The target is a peptidase M15 from Bacteroidota, possibly one domain of a larger protein. The site we are looking at lies near its N-terminus, on a helix and the loops to either side.

Target sequence: MNMHLSTLQMLQQARTIAGIPFKINSGYRTKAHNAKVGGVKNSSHTRGYAIDIATTTATQPKIIAALRSAGFRRIGIYKSFVHADNDPSLPTPATWYY

Starting nanobody: QVQLVETGGGLVQAGGSLRLSCATSGFTGDPDFMGWYRQAPGKERELVASIILEDMTAYADSVKGRFTISRDNAKNTISLEMNSLKPDDTAVYYCNIQYYLEVPGENWGQGTQVTVSS

The two are predicted to dock like this:
């Protein structure tokens, strides 16, 4: 799976800003977990603009703030992870919740 | 502390190929990031190729299709296969390895010089 270098560099910056480890889900969430968003969210991942970061209730606000500071303009907020992408083919900015 | 030793540089004609190697020691476990950077005189060090987690890759547009990064876990080495080299590829090349996906710190090897003549 290929990632755009700019997306990787933004992710490195977000991790540095956050100052806590990111646990990266390799874009694989179970189909049961991600069924409702699989079409659109999977497209950002297959185009190499997206990453999913595991979060807890305690870490999620800090991780979201770091992702925004690093330049991610599309943020999906889920119970146990956050999706971030900078896919130029999708409506931007965007924040959504599940 | 992680030790990084880059080898394989040299002088090559445009259109030629080189294979760089990065020997790593002092690393235990699986890094989230492995990358090759380059720095030309008077320019900033730039990331050109990377492996993220186990099998995701990212390449600078200027090297896509010409450079291939790979890792040999058994030998603790990271390689950069460089084909179709251009004079603009002339630089000192550095590898870097991080346990976490973060901006690299100040721990760098000596690098290996690649010079591509016309």
């Amino acid at each position: 799976m290929n990632m755009h270098l700019s997306t990787l560099q933004m992710l490195q910056q977000a991790r540095t800003i956050a100052g806590i480890p990111f646990k990266i889900n390799s874009g694989y969430r179970t189909k049961a977990h991600n069924a409702k968003v699989g079409g659109v969210k999977n497209s950002s991942h297959t185009r190499g603009y997206a990453i999913d970061i595991a979060t807890t209730t305690a870490t999620q606000p800090k991780i979201i703030a770091a992702l925004r500071s690093a330049g991610f303009r599309r943020i999906g907020i889920y119970k146990s992870f956050v999706h971030a992408d900078n896919d130029p083919s999708l409506p931007t900015p965007a924040t959504w919740y599940y | 502390q992680v030790q990084l030793v880059e080898t394989g540089g040299g002088l090559v004609q445009a259109g030629g190929s080189l294979r760089l190697s990065c020997a790593t020691s002092g690393f235990t476990g699986d890094p989230d990031f492995m990358g090759w950077y380059r720095q030309a005189p008077g320019k900033e060090r730039e990331l050109v190729a990377s492996i993220i987690l186990e099998d995701m890759t990212a390449y600078a547009d200027s090297v896509k299709g010409r450079f291939t990064i790979s890792r040999d876990n058994a030998k603790n080495t990271i390689s950069l296969e460089m084909n179709s080299l251009k004079p603009d590829d002339t630089a000192v090349y550095y590898c870097n390895i991080q346990y976490y996906l973060e901006v690299p710190g100040e721990n760098w090897g000596q690098g290996t010089q690649v010079t591509v003549s016309s």

We number each chain sequentially, with no antibody scheme. At the start, the nanobody's CDR2 lies against the target's M1, M3 and L8, while CDR3 reaches Q12, R15 and P21. Every structure here is computed, and every verdict rests on a prediction of the interface rather than a measured affinity. Each variant is compared with the baseline, the best design so far.

## Variant 1: CDR2 and CDR3

We begin with I52->L, T57->I, Y100->F and E102->V, and predicted affinity rises. The pose shifts. Y100 rested on the target's R15 and P21, whereas F100 contacts L11, R15, F22 and I24 and pairs backbones with F22. L52 adds target L11 to its L8 contact, and I57 lies against M1. V102 gives up the glutamate's salt bridge to R15 but makes a backbone hydrogen bond there. Broader hydrophobic contact may explain the gain, though we cannot apportion credit. All four are carried forward.

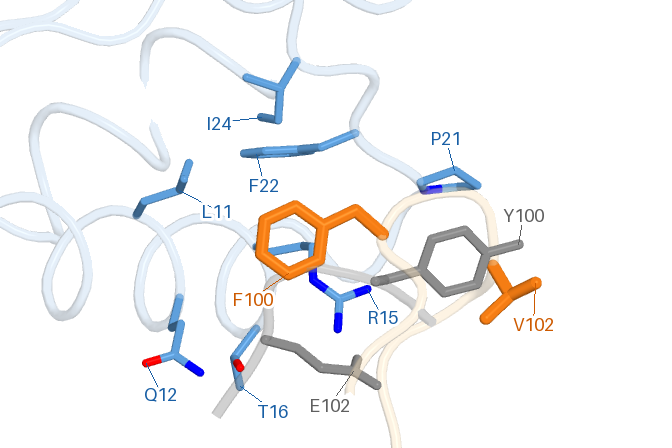
Y100->F and E102->V near target L11, R15, F22 and I24, with old side chains gray, new ones orange and target residues blue. Throughout, dashed lines are the polar contacts of just the one model drawn; some don't hold up in repeat predictions, and the text doesn't count them.

## Variant 2: positions 52, 55 and 57

L52->G, D55->L and I57->V make a far poorer predicted binder, with no reliable placement on the target. Glycine removes the side chain that met target L8 and L11, a plausible cause, but the other substitutions also alter residues that hydrogen-bond to the target's N-terminus.

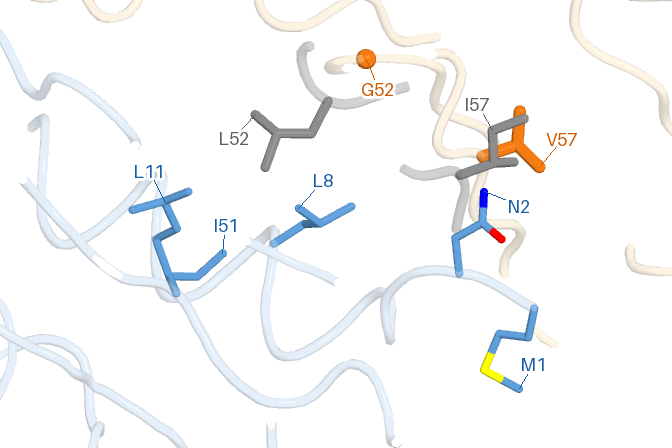
I57->V and L52->G with target M1, N2, L8 and L11.

## Variant 3: all three CDRs

D32->T, L53->N and Q98->D are together predicted to be advantageous. In CDR3, Q98 hydrogen-bonded to target Q12 and R15; D98 keeps the Q12 bond and forms a salt bridge with R15. T32 and N53 only graze target I24, which L52 now contacts. The charge pair is the likeliest explanation, and this variant becomes the baseline.

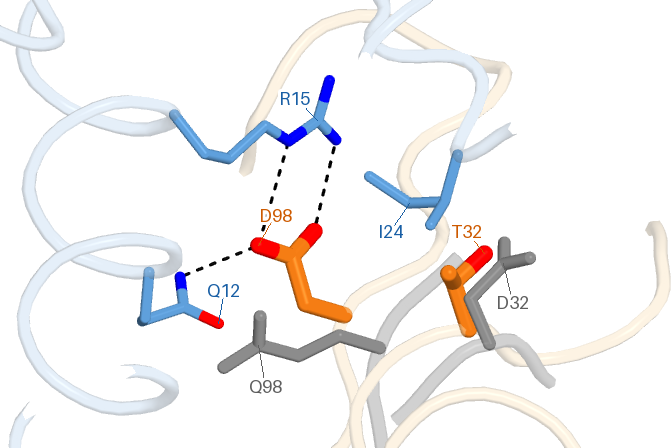
Q98->D and D32->T with target Q12, R15 and I24.

## Variant 4: position 102

With V102->I, predicted affinity falls. The backbone bond to target R15 survives, but the binder's F33 loses target L8, and F100 loses its backbone bond to R15. The extra bulk may nudge neighbouring residues out of place.

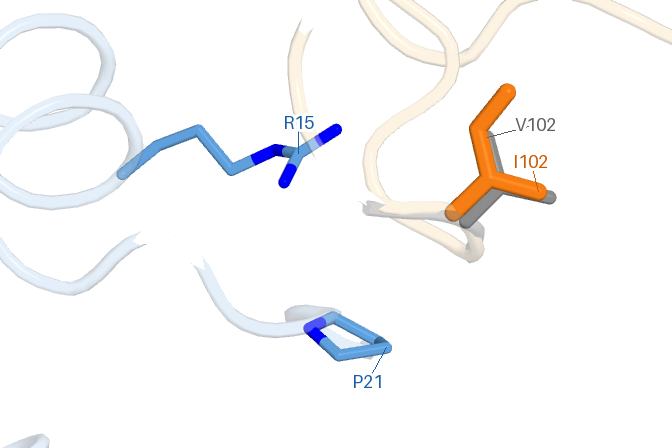
V102->I beside target R15 and P21.

## Variant 5: position 52

L52->D is predicted to be severely damaging, and the complex can no longer be modelled with confidence. The leucine sat among target L8, L11 and I24. A carboxylate there would presumably shed its water without finding a charged partner.

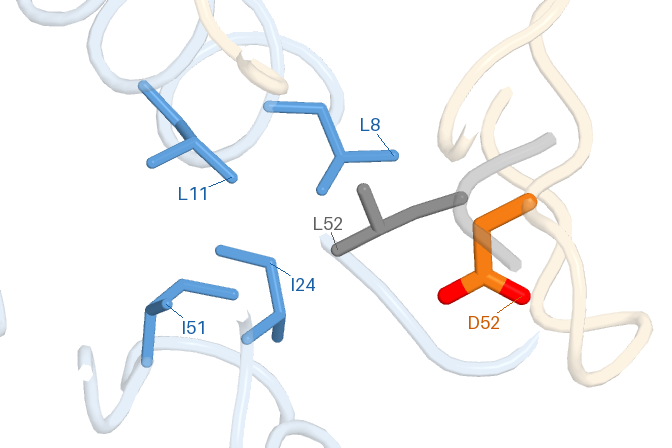
L52->D laid onto the baseline's pose, with target L8, L11 and I24.

## Variant 6: position 53

After N53->S, predicted affinity falls sharply and no convincing pose emerges. This CDR2 asparagine only brushed target I24, and leucine served here earlier, so the contacts do not explain the loss.

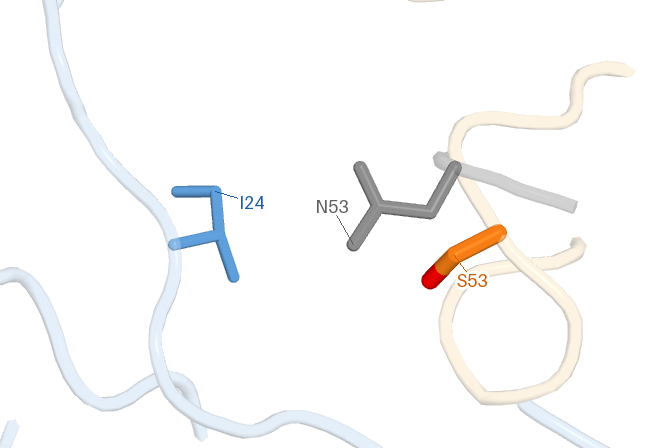
N53->S next to target I24.

## Variant 7: positions 32, 52, 58 and 104

T32->D, L52->F, A58->S and P104->E give a poorer predicted binder. F52 gains target M3 but loses I24. A58 nestled against target M3, H4, L5 and L8; serine keeps only L5 and a hydrogen bond to M3's backbone. P104 lay against target R15, G19 and I20, whereas glutamate scarcely reaches R15, and D32 has no lasting contact. Thinner packing in several places may be responsible.

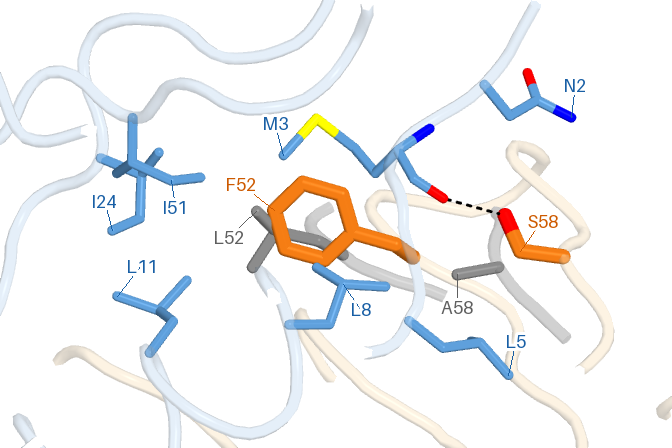
L52->F and A58->S with target M3, L5, L8, L11 and I24.

## Variant 8: position 98

D98->E lowers predicted affinity steeply. The charge is unchanged, yet the salt bridge with target R15 disappears and only a glancing contact with Q12 remains. The binder's L52 also loses target L11. Glutamate seems too long to put its carboxylate in the same place.

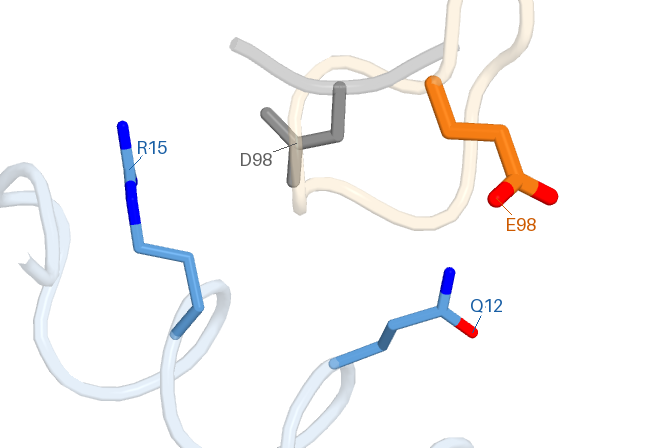
D98->E with target Q12 and R15.

## Variant 9: position 98

The reversion D98->Q is a much poorer predicted binder, without a dependable pose. A neutral amide cannot form the salt bridge to target R15, which supports a role for aspartate in variant 3. Glutamine did allow a pose earlier, so its effect apparently depends on the surrounding sequence.

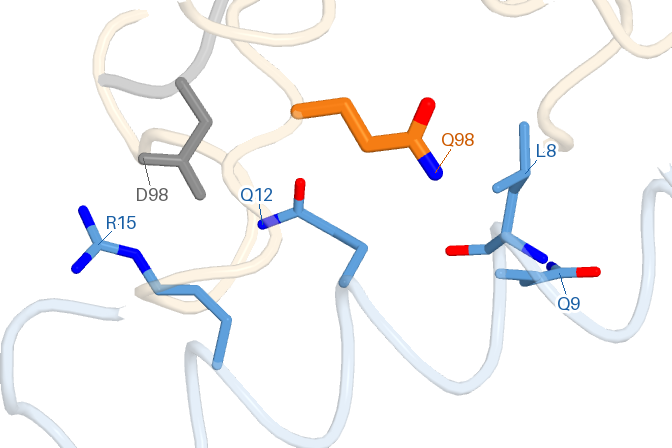
D98->Q laid onto the baseline's pose, with target Q12 and R15.

## Variant 10: position 58

A58->D is predicted to be highly damaging, leaving the binder's placement uncertain. Alanine's methyl group fitted against target M3, H4, L5 and L8. This mostly nonpolar corner probably suits neither extra size nor charge.

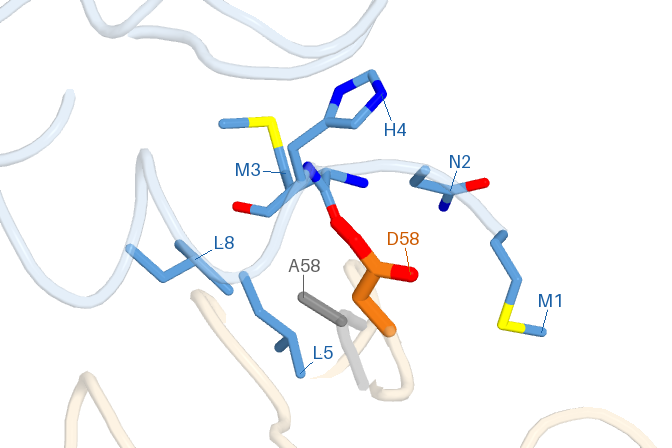
A58->D among target M3, H4, L5 and L8.

## Variant 11: positions 33, 59, 100 and 101

With F33->P, Y59->F, F100->T and L101->K, predicted affinity plunges and no credible complex forms. We lose the rings that met target L8 and Q12 from position 33, and L11, F22 and I24 from position 100. Lysine replaces a leucine beside target K23, inviting repulsion, and position 59 loses a hydroxyl near M1. Any of these could contribute.

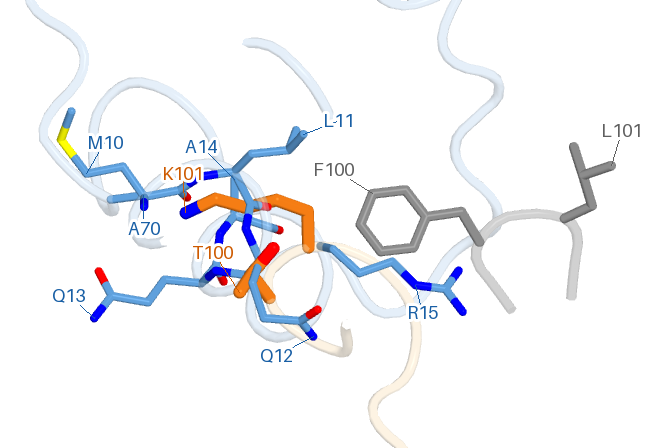
F100->T and L101->K laid onto the baseline's pose, with target L11, Q12 and R15.

## Variant 12: positions 55, 56 and 100

D55->Y, M56->L and F100->E produce a far poorer predicted binder. Y55 retains the backbone bond to target N2, and L56 keeps M3 and G27 while adding Y28. E100, however, merely skims target P21, forfeiting phenylalanine's hydrophobic contacts and backbone bonds. That makes position 100 the leading suspect.

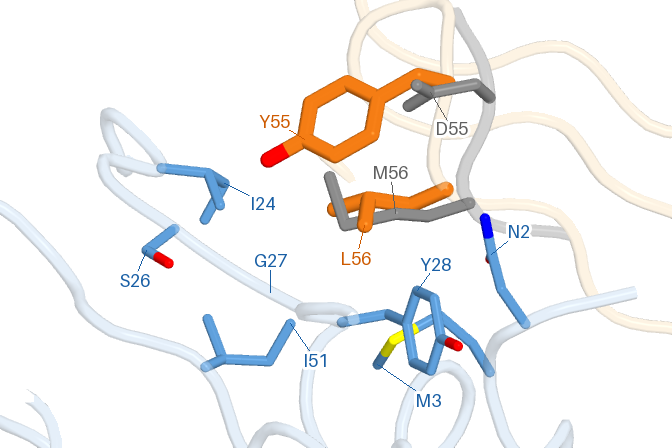
M56->L and D55->Y with target N2, M3, G27 and Y28.

## Variant 13: positions 33, 52, 59 and 102

The combination F33->W, L52->R, Y59->F and V102->S is predicted to be very damaging, and its pose is unresolved. Arginine brings charge to where leucine met target L8, L11 and I24, while tryptophan may crowd L8 and Q12. We cannot separate these effects from the smaller substitutions.

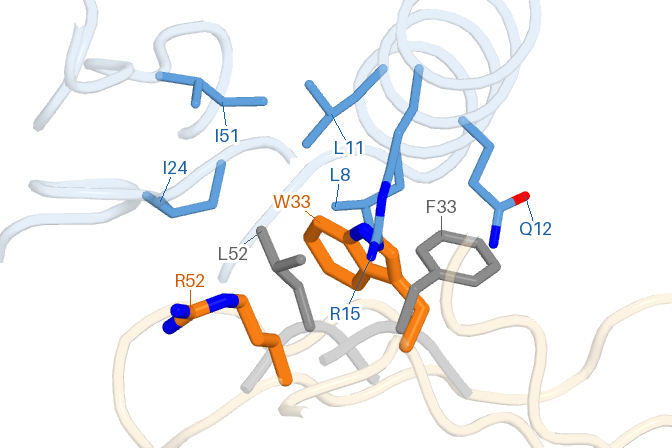
L52->R and F33->W with target L8, L11, Q12 and I24.

## Variant 14: positions 52, 59 and 102

For L52->F, Y59->F and V102->A, predicted affinity falls a long way. F59 still touches target M1, and A102 still bonds to R15 through its backbone. F52 loses target I24, as in variant 7, while the binder's A58 and P104 lose H4 and G19. Such modest differences do not fully account for the drop.

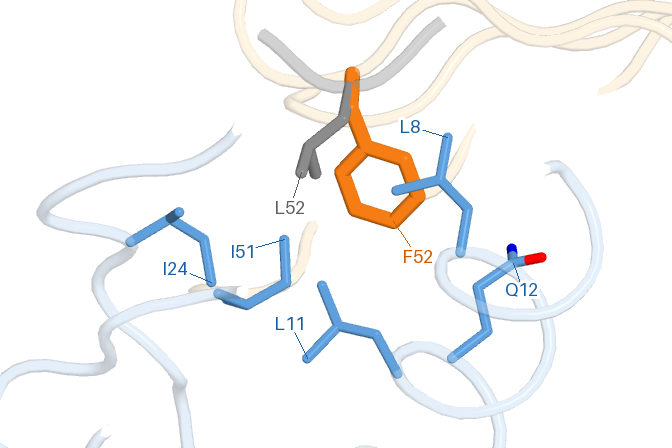
L52->F with target L8, L11 and I24.

## Variant 15: position 99

Y99->N yields a better predicted binder, and we keep it. Both residues hydrogen-bond to target R15 through the backbone, so the contacts offer no explanation. An effect on the shape of CDR3 is possible.

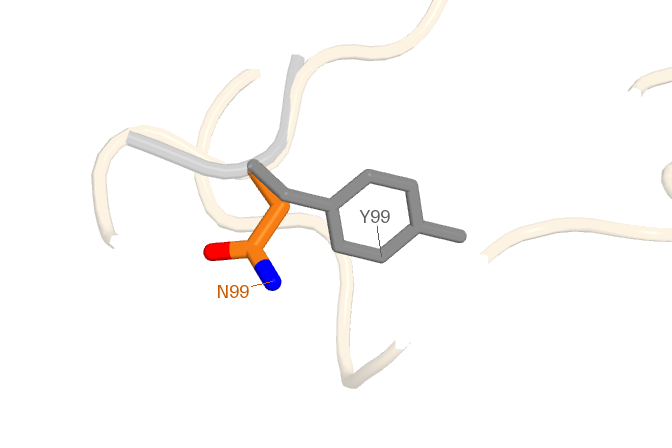
Y99->N, with no target residue close enough to draw.

## Variant 16: position 34

M34->V raises predicted affinity and joins the baseline. Neither side chain at this CDR1 position has a persistent target contact, but the binder's F100 now also meets target Q12. Valine may act indirectly, through the nanobody's own packing.

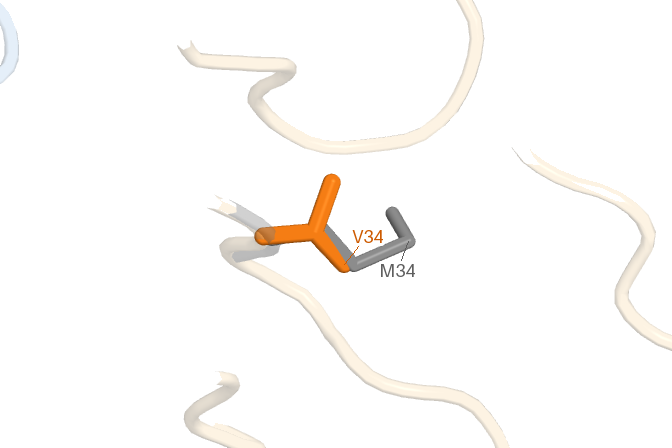
M34->V, with no target residue near enough to show.

## Variant 17: positions 50, 52, 98 and 102

S50->N, L52->Y, D98->E and V102->D make a much poorer predicted binder, with no trustworthy pose. D98->E was already costly alone. The others put larger, polar groups beside target L5, L8 and L11 and another acid near R15, with individual effects we cannot resolve.

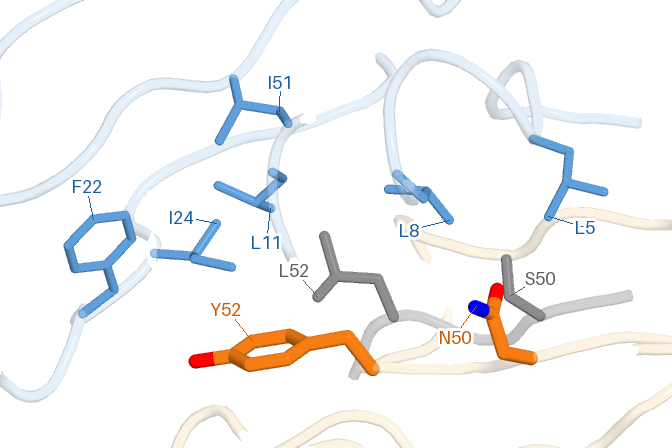
L52->Y and S50->N with target L5, L8 and L11.

## What this target wants

The best design is variant 16, a far better predicted binder than the start, with a confidently modelled interface. It carries D32->T, M34->V, I52->L, L53->N, T57->I, Q98->D, Y99->N, Y100->F and E102->V.

Final sequence: QVQLVETGGGLVQAGGSLRLSCATSGFTGDPTFVGWYRQAPGKERELVASILNEDMIAYADSVKGRFTISRDNAKNTISLEMNSLKPDDTAVYYCNIDNFLVVPGENWGQGTQVTVSS

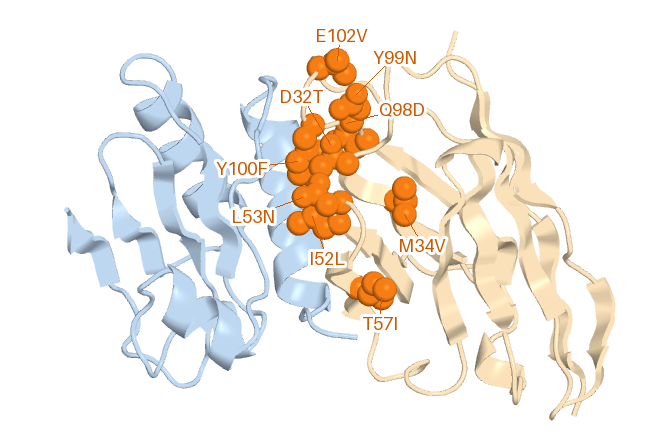
The final complex, target pale blue and binder pale orange, with side chains that differ from the start as orange spheres.

The predictions favor hydrophobic cover for the target's helix: binder F33 and L52 against L8, and F100 across L11, F22 and I24. At the target's N-terminus, they favor backbone pairing through binder I57 and a small, nonpolar A58. For target Q12 and R15, they favor the short acid D98, with CDR3 backbone bonds to R15 around it. They also prefer binder V34, N53, N99 and V102 to the single alternatives compared, for less evident reasons.

On this evidence, we should avoid acids at binder positions 52 and 58, and a longer or neutral side chain at 98. Aromatics at 52 and polar replacements for F100 also look unfavorable, though those were only tried alongside other substitutions.